# Shaping a minibinder against a NimC/NimA family protein

The target is a NimC/NimA family protein from Eubacteriales: MEEVFQFLRENSTFYLATAEEDQPRVRPFGAVDLYEGKLYIQTGNTKQVFAQMLKNPNIEICASGKDGRWLRVAAKAVRDDRREGRQHMLDANPELKDMYSADDGICEVFYLKDAVGAFYTFGKNPETVRF

The starting binder has 92 residues: GRPPRSKRETDEEAARIARLLRFFLILVDDDNPAFAEGSPRYKKIARKIVRMVLEYARLNGIPPEAFGLDPDDEDFSPEELQVLVRRFLALR

Backbone model:
């Protein structure tokens, strides 16, 4: 889990895919946090991705590294509706505080459940981690 | 006089601005009506970003034109903001 977190943190933008019924949807994400032994992501409840993850929690993340290494993470997104989770995300990503607050009624956080990460390096078998 | 900024302090400020820019780009995508381009919320954040980049440029002896900004302009266009974002993120 820590290696996945560091990879996503260091590479700034990652791409998160959802399913809208049978239609794949994808968009960039930028914020990650480690909290209570779980990997957290952030969005706003005014975005379609929020509704999509609530209806179907199955997601996949894809991120490229600077060295040609890249990462896939398949997981279930679980909403954490506690103020403490939102605040921890904002404290870990203070630039978000210009856009969101823990009490604005818009900021939402999810943690990853049953996650399988695969690190991909040219010429090697994928290295997998589960968390 | 102010003490000279260390390379570490300058790099940390640039990284903070770059993270803010990346979060802003994610925030203003087409499926987020609360922060639609041209809305008051969009303009407030965009103005803050422009001010932060101009101050960074001033403190580091970088002309504002390096980021596609006209220092005599009271307004900025979405196209100018796009140029600023691209050029600032290329600095890292």
């Amino acid at each position: 889990m820590e290696e996945v977190f560091q990879f996503l943190r260091e590479n700034s933008t990652f791409y998160l895919a959802t399913a809208e019924e049978d239609q794949p949807r994808v968009r960039p994400f930028g914020a990650v946090d480690l909290y209570e032994g779980k990997l957290y992501i952030q969005t706003g409840n005014t975005k379609q991705v929020f509704a999509q993850m609530l209806k179907n929690p199955n997601i996949e993340i894809c991120a490229s590294g600077k060295d040609g290494r890249w990462l896939r993470v398949a997981a279930k997104a679980v909403r954490d509706d506690r103020r403490e989770g939102r605040q921890h995300m904002l404290d870990a990503n203070p630039e978000l505080k210009d856009m969101y607050s823990a009490d604005d009624g818009i900021c939402e956080v999810f943690y990853l459940k049953d996650a399988v990460g695969a690190f991909y390096t040219f010429g090697k078998n994928p290295e997998t981690v589960r968390f | 006089g102010r003490p000279p900024r260390s390379k570490r302090e300058t790099d940390e400020e640039a990284a903070r601005i770059a993270r803010l820019l990346r979060f802003f780009l994610i925030l203003v995508d087409d499926d987020n009506p609360a922060f639609a381009e041209g809305s008051p919320r969009y303009k407030k954040i965009a103005r803050k970003i422009v001010r932060m980049v101009l101050e960074y440029a001033r403190l580091n002896g970088i002309p504002p034109e390096a980021f596609g900004l006209d220092p005599d302009d009271e307004d900025f266009s979405p196209e100018e903001l796009q140029v600023l974002v691209r050029r600032f993120l290329a600095l890292r």

The binder's first helix lies across the target's Pro28, Phe29 and Gly30 and against a helical stretch where oily Leu96 and Met99 sit among acidic Glu95 and Asp98. The loop that follows reaches the target's Thr46 and Lys47, while the binder's second helix meets Asp98 and Met99.

All structures and binding outcomes here are computed predictions, not measurements. Each design swaps a few binder residues in the running best and is compared with it.

## 1. Asp31 and Glu74

We begin with two loop swaps, Asp31 to Gly and Glu74 to Lys. Asp31 rests against the target's Gln48, while Glu74 has no steady partner.

With these swaps, the binder is expected to bind much less tightly, and no reliable placement emerges. Glycine may loosen the loop, though the distant charge reversal could also matter.

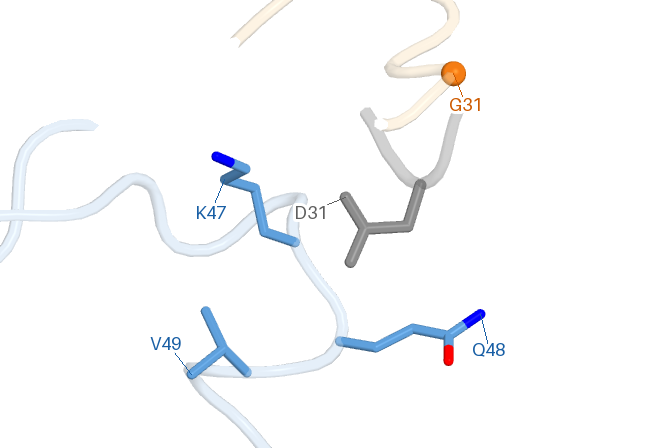
Asp31 to Gly, overlaid on the earlier pose near target Lys47, Gln48 and Val49, with the old side chain gray, the new residue orange and the target blue. Only one of the repeated predictions is pictured each time, with dashes for its possible hydrogen bonds; only those that persist from model to model count as bonds in the text.

## 2. Ile45 and Lys48

In the second helix, we swap Ile45 to Gln and Lys48 to Leu. Ile45 leans on the target's Met99, and Lys48 forms a salt bridge with its Asp98.

Once these are introduced, the predicted interaction weakens sharply, leaving the binder's position uncertain. A likely reason is mismatched chemistry: a polar group where methionine was the partner, and an oily one where aspartate was.

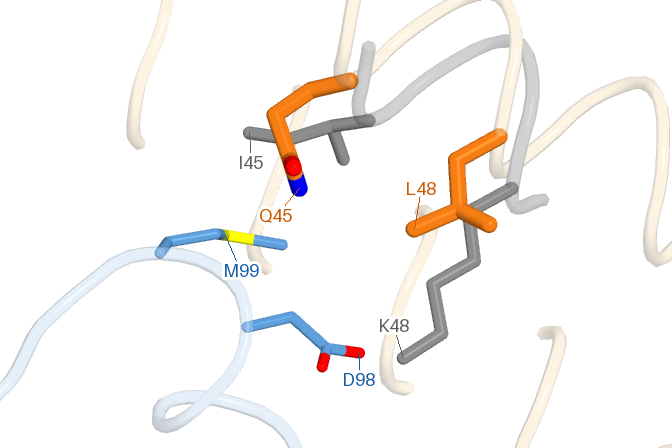
Ile45 to Gln and Lys48 to Leu, beside target Asp98 and Met99.

## 3. Arg16 and Leu27

The first helix takes Arg16 to Ser and Leu27 to Phe. Arg16 touches the target's Glu95, and Leu27 sits against its Met99 and Tyr100.

Carrying both, the binder is predicted to attach less firmly. Ser16 only grazes Glu95, while Phe27 adds the target's Leu96 to its partners, and binder Arg41 gains a salt bridge to target Asp104. The extra contacts don't explain the drop, but losing a positive charge near Glu95 might. The starting design remains the running best.

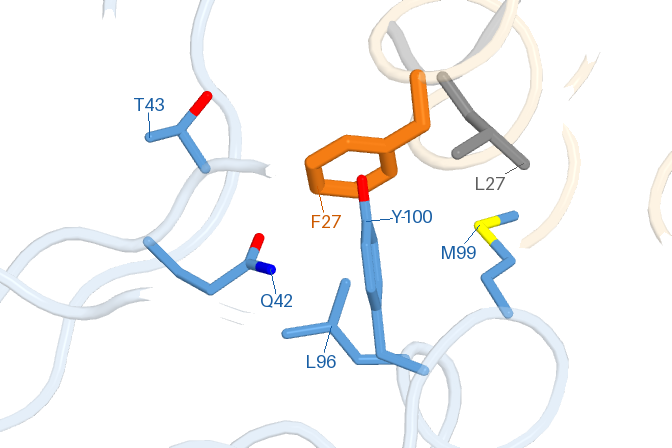
Leu27 to Phe, with target Leu96, Met99 and Tyr100.

## 4. Phe23 and Leu27

Next come Phe23 to Leu and Leu27 to Ala, both in the first helix. Phe23 spans the target's Gly30, Ala31, Asn93, Glu95, Leu96 and Met99, and Leu27 meets Met99 and Tyr100.

In the model, this pair makes the binder far stickier toward the target. Leu23 gives up Ala31 and Asn93, and Ala27 keeps only Tyr100. The binder's loop gains, however: Asp30 hydrogen-bonds to the backbone of target Gln48, Ala34 reaches target Ile106, and Phe35 reaches Tyr100. Less combined bulk may let the binder settle better. This becomes the running best.

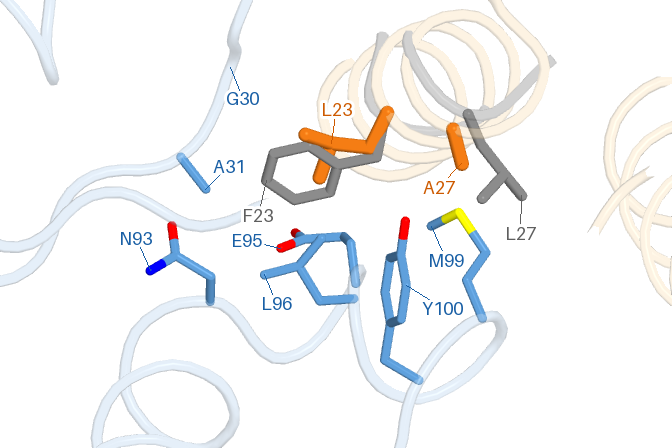
Phe23 to Leu and Leu27 to Ala, among target Gly30, Leu96, Met99 and Tyr100.

## 5. Arg19, Leu20, Ile26 and Ala34

The swaps are Arg19 to Leu, Leu20 to Asn, Ile26 to Val and Ala34 to Val. On the target, Arg19 bonds to Glu95, Asn93 and the Gly30 backbone, and Leu20 lies against Glu95 and Asp98. Ile26 covers Pro28 and Phe29, while loop residue Ala34 touches Thr46 and Ile106.

With this set, the binder is expected to bind far less tightly, with no dependable docked structure. Leu19 has no side-chain hydrogen bonds to offer, but any of the swaps could be responsible.

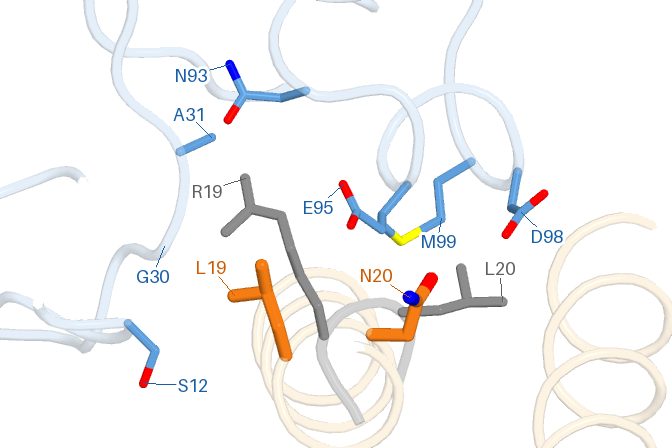
Arg19 to Leu and Leu20 to Asn, near target Gly30, Asn93, Glu95 and Asp98.

## 6. Arg2 and Ala27

This design pairs Arg2 to Lys with Ala27 to Pro. Arg2, near the chain's start, has no steady target contact, while Ala27 touches the target's Tyr100.

Once both are in, the modeled interaction weakens greatly, and the binder finds no convincing position. Proline can bend a helix, but without contacts to inspect the cause stays open.

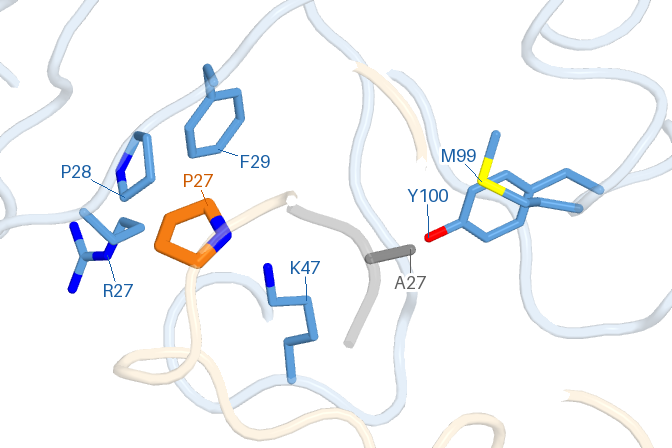
Ala27 to Pro, overlaid on the earlier pose near target Lys47, Met99 and Tyr100.

## 7. Leu23, Asp29, Asn32 and Phe76

Here we make Leu23 to Phe, Asp29 to Leu, Asn32 to Asp and Phe76 to Met. Leu23 sits among the target's Gly30, Glu95, Leu96 and Met99. Asp29 skims the target's Arg27, Pro28 and Lys47, Asn32 hydrogen-bonds to its Thr46, and Phe76 has no steady partner.

Carrying these, the binder is predicted to attach about as firmly. Phe23 regains target Ala31, Asp32 keeps the Thr46 bond, and Leu29 and Met76 make no lasting contact. Phenylalanine at 23 seems tolerable alongside Ala27. The running best stays unchanged.

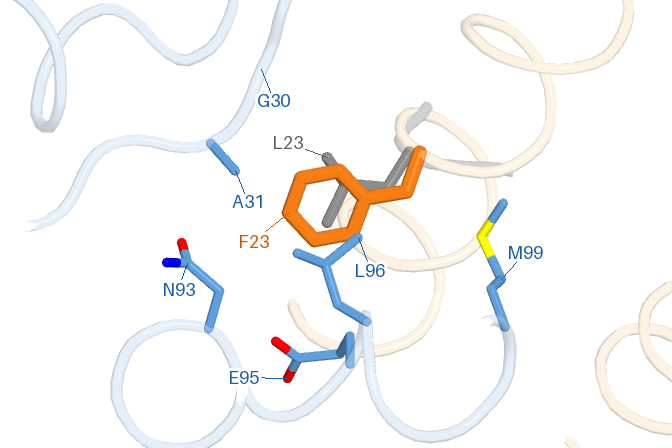
Leu23 to Phe, with target Gly30, Ala31, Glu95, Leu96 and Met99.

## 8. Arg16, Arg19, Ala34 and Lys48

The swaps are Arg16 to Tyr, Arg19 to Asn, Ala34 to Leu and Lys48 to Arg. On the target, Arg16 now brushes Glu95 and Arg19 salt-bridges it, Ala34 touches Thr46 and Ile106, and Lys48 pairs with Asp98.

Together they render the binder less sticky in the prediction. Tyr16 hydrogen-bonds to Asp98 and Asn19 to Glu95, while Leu34 and Arg48 keep the old partners. But binder Pro33 leaves Thr46, and binder Asp30 loses its bond to target Gln48, so the larger Leu34 may be nudging the loop.

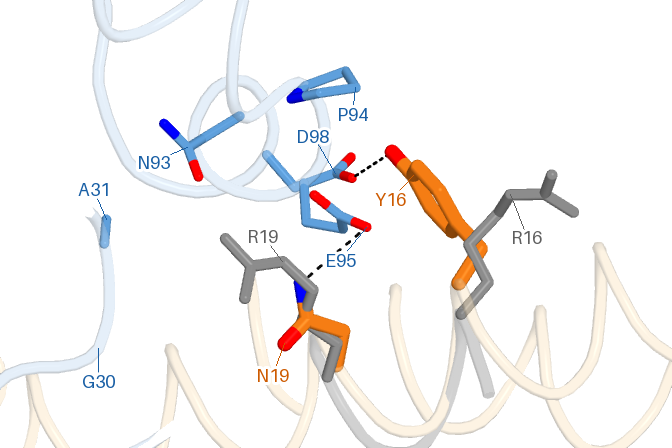
Arg19 to Asn and Arg16 to Tyr, facing target Asn93, Glu95 and Asp98.

## 9. Ala34 and Phe35

The loop takes Ala34 to Phe and Phe35 to Trp. Ala34 meets the target's Thr46 and Ile106, and Phe35 rests on its Met99 and Tyr100.

With these rings, the binder is expected to bind less tightly. Phe34 finds no new partner, and Trp35 loses Tyr100. In the binder's second helix, Arg41 parts from target Asp104 and Ile45 from Met99, suggesting that the added bulk displaces this helix.

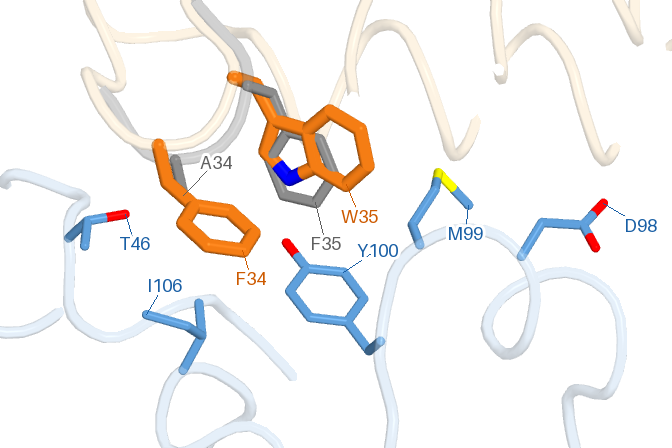
Ala34 to Phe and Phe35 to Trp, beside target Thr46, Met99, Tyr100 and Ile106.

## 10. Arg16, Arg22, Leu23 and Lys48

This design combines Arg16 to Asp, Arg22 to Lys, Leu23 to Phe and Lys48 to Leu. Arg16 lightly touches the target's Glu95, and Arg22 its Ser12 and Thr13. Leu23 occupies the patch by target Leu96, and Lys48 pairs with target Asp98.

Once these are introduced, the computed interaction weakens steeply. Lys22 bonds to the Ser12 backbone and Phe23 reaches target Ala31, but Asp16 puts a negative charge near Glu95, and Leu48 touches Asp98 without a salt bridge. Charge is the likely problem, since both changes suit this acidic stretch poorly.

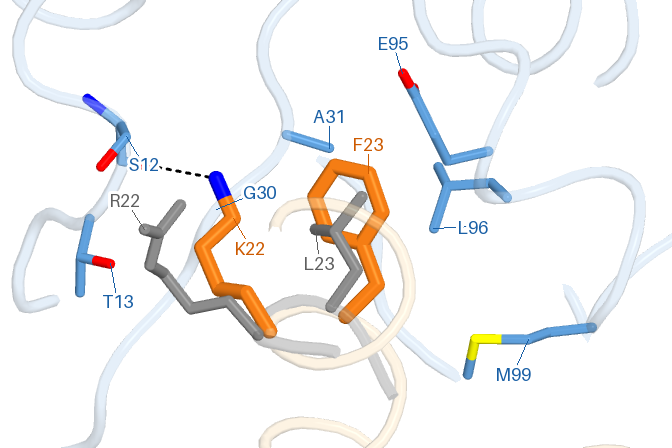
Leu23 to Phe and Arg22 to Lys, with target Ser12, Thr13, Gly30 and Leu96.

## 11. Leu23 and Ile26

Now we try Leu23 to Ile and Ile26 to Arg. Leu23 nestles by the target's Leu96 and Met99. Ile26 covers its Pro28 and Phe29, with a backbone hydrogen bond to its Lys47.

Carrying the pair, the binder is predicted to attach far less firmly, and its placement is unresolved. Arginine may be hard to accommodate on a nonpolar patch, and isoleucine's branch near the backbone may fit poorly at 23.

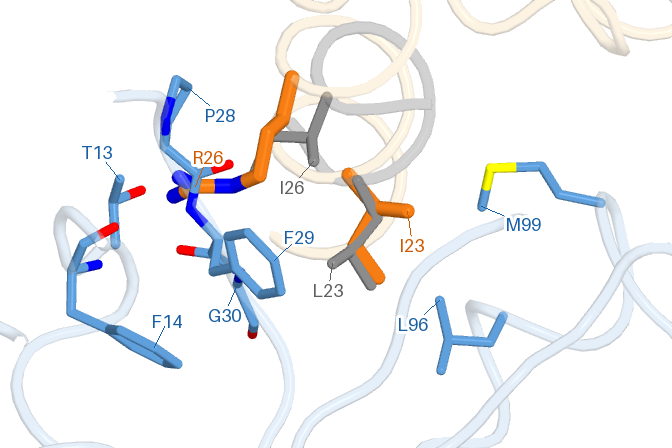
Leu23 to Ile and Ile26 to Arg, overlaid on the earlier pose near target Pro28, Phe29, Leu96 and Met99.

## 12. Leu23, Asp29, Arg41 and Ile45

The swaps are Leu23 to Tyr, Asp29 to Tyr, Arg41 to Asn and Ile45 to Leu. On the target, Leu23 touches Leu96 and Met99, Asp29 skims the Pro28 area, Arg41 salt-bridges Asp104, and Ile45 meets Asp98 and Met99.

The model has this set making the binder much less sticky. Tyr23 hydrogen-bonds to target Asn93 but loses Met99, Tyr29 and Asn41 have no steady partners, and Leu45 keeps only Met99. The lost salt bridge and thinner cover on Met99 could both contribute.

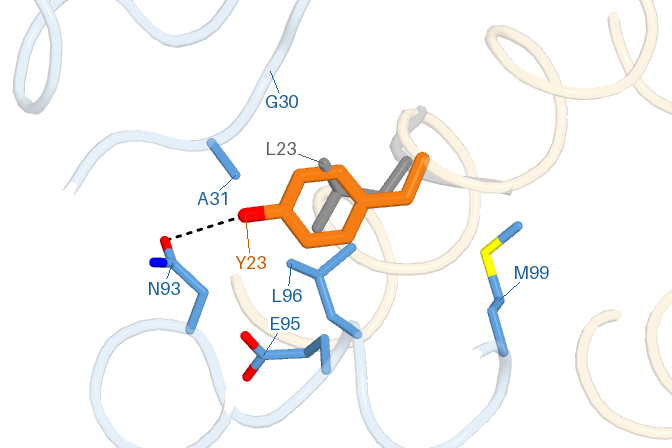
Leu23 to Tyr, among target Gly30, Asn93, Leu96 and Met99.

## 13. Arg16 and Arg19

Here Arg16 to Glu joins Arg19 to Asp. Arg16 grazes the target's Glu95, while Arg19 salt-bridges it and bonds to the target's Asn93 and Gly30.

With both, the binder is expected to bind less tightly. Glu16 still hardly touches Glu95, but Asp19 sits against it and has lost the arginine's bonds. Repulsion between like charges is a plausible cause.

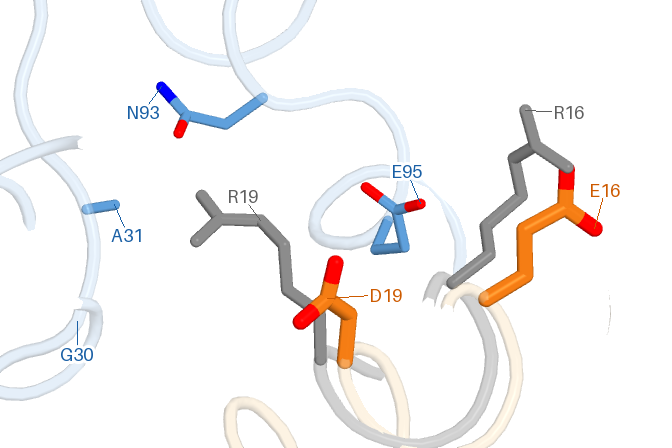
Arg19 to Asp and Arg16 to Glu, near target Asn93 and Glu95.

## 14. Leu20 and Asn32

We swap Leu20 to Asn and Asn32 to Tyr. Leu20 lies along the target's Glu95 and Asp98, and Asn32 hydrogen-bonds to its Thr46 beside Lys47.

Once these are made, the predicted interaction weakens drastically, with no trustworthy arrangement. Asn20 also appears in design 5, which hints that this position needs a nonpolar side chain, although tyrosine could equally be crowding the loop.

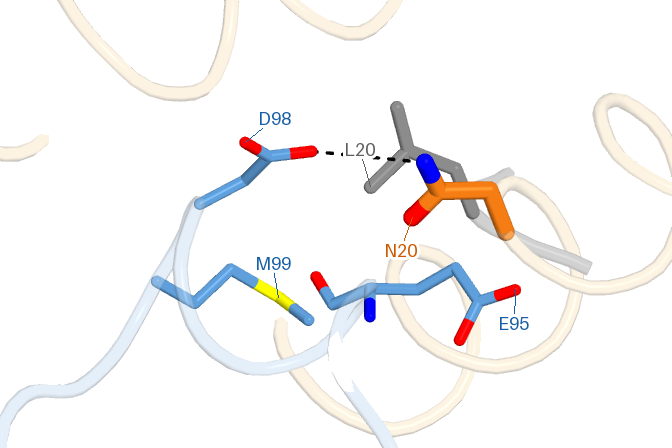
Leu20 to Asn, with target Glu95, Asp98 and Met99.

## 15. Arg19 and Asn32

This design makes Arg19 to Asn and Asn32 to Asp. Arg19 bonds to the target's Glu95, Asn93 and Gly30, while Asn32 sits at its Thr46 and Lys47.

Carrying these, the binder is predicted to attach more firmly. Asn19 hydrogen-bonds to Glu95, and Asp32 keeps the Thr46 bond while bringing a negative charge near Lys47. Binder Arg22 gains a hydrogen bond to target Thr13, perhaps using room that Arg19 vacates, and binder Leu20 reaches target Met99. Both swaps appeared earlier in other company without a gain, so neither gets sole credit. This is the new running best.

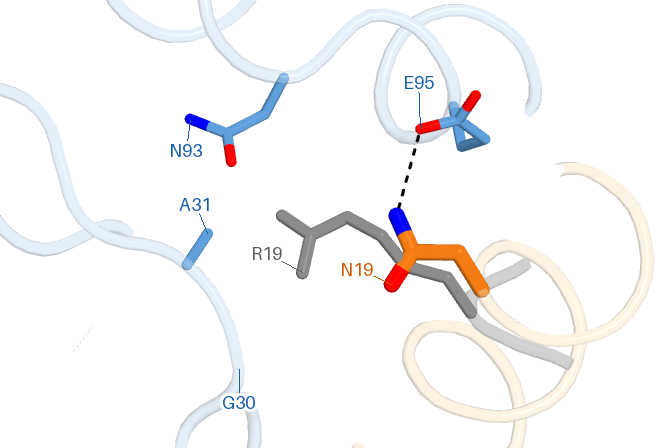
Arg19 to Asn, beside target Gly30, Asn93 and Glu95.

## 16. Ile45 and Met52

The second helix takes Ile45 to Val and Met52 to Tyr. Ile45 touches the target's Met99, and Met52 has no steady partner.

In the prediction, these leave the binder about as sticky as before. Val45 still reaches Met99, and Tyr52 hydrogen-bonds to target Asp98. That bond may add little at an edge where it competes with water. Neither swap is kept.

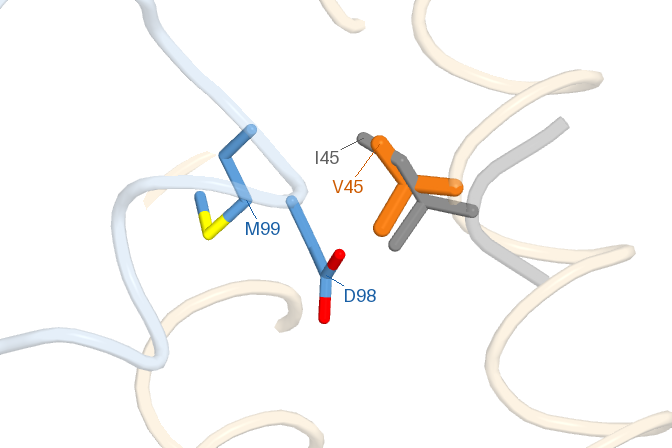
Ile45 to Val, with target Asp98 and Met99.

## 17. Ile26 and Pro33

Next are Ile26 to Leu and Pro33 to Lys. Ile26 covers the target's Pro28 and Phe29, and Pro33, in the loop, touches its Thr46.

With these, the binder is expected to bind about as tightly. Leu26 holds Pro28 and trades Phe29 for target Thr13, while Lys33 makes no steady contact. Position 26 seems to accept a similar oily shape, and Pro33 looks dispensable. Design 15 remains the running best.

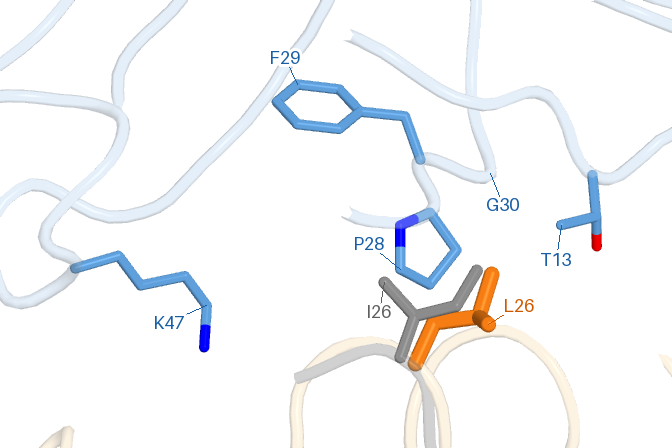
Ile26 to Leu, near target Thr13, Pro28 and Phe29.

## 18. Ala27, Asp29, Ile45 and Asp73

The swaps are Ala27 to Pro, Asp29 to Gln, Ile45 to Val and Asp73 to Gln. Ala27 now only skims the target's Lys47, Met99 and Tyr100, and Ile45 touches Met99. Neither aspartate has a steady partner.

Once these are introduced, the predicted interaction strengthens, and all are kept. Pro27 and Val45 both rest on Met99, while the glutamines make no lasting contact. Proline's compact ring may suit this spot late in the helix, but it accompanied a large loss in design 6. Context apparently matters, and the contacts don't explain the difference.

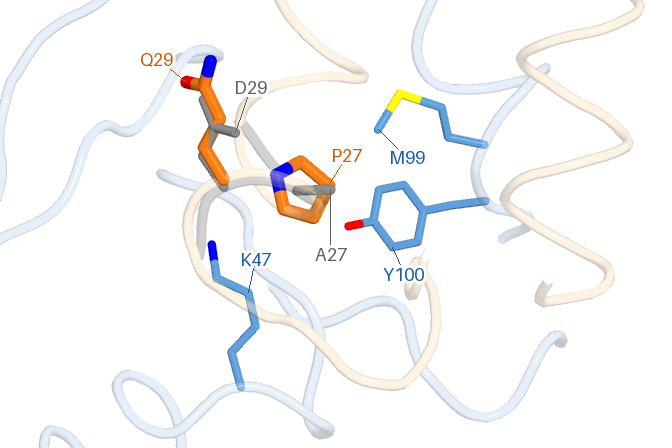
Ala27 to Pro and Asp29 to Gln, with target Lys47, Met99 and Tyr100.

## What this target wants

Design 18 is the overall best, with a confidently modeled interface and far stronger predicted binding than the start. It carries Asn19, Leu23, Pro27, Gln29, Asp32, Val45 and Gln73.

Its sequence is: GRPPRSKRETDEEAARIANLLRLFLIPVQDDDPAFAEGSPRYKKVARKIVRMVLEYARLNGIPPEAFGLDPDQEDFSPEELQVLVRRFLALR

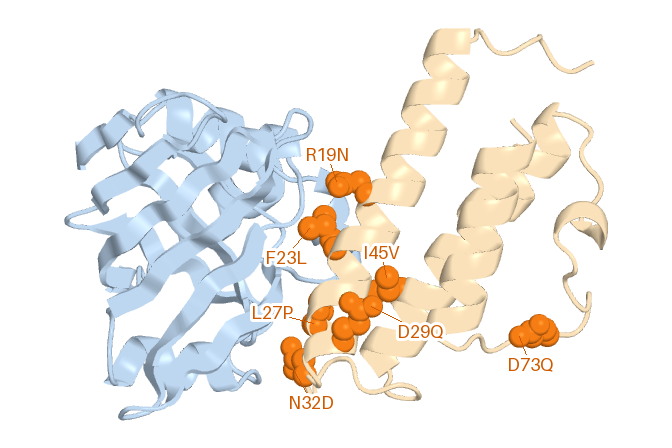
The final complex, with the target pale blue, the binder pale orange and side chains that differ from the start as orange spheres.

Most swaps came in groups, so the lessons for single positions are inferences. The predictions favor a nonpolar center of modest bulk. Binder Leu20, a compact residue at 27, Phe35 and Val or Ile at 45 surround the target's Met99. Leu23 sits between the target's Gly30 and Leu96, and Ile or Leu at 26 covers its Pro28.

Around that center, they favor matched polar partners: binder Asn19 for target Glu95, Arg22 for Thr13, Asp30 for Lys47, Asp32 for Thr46, Arg41 for Asp104 and Lys48 for Asp98.

The predictions argue against acids at binder positions 16 and 19, losing the positive charge at 41 or 48, polar replacements at 20, 26 or 45, and extra bulk at 34 and 35.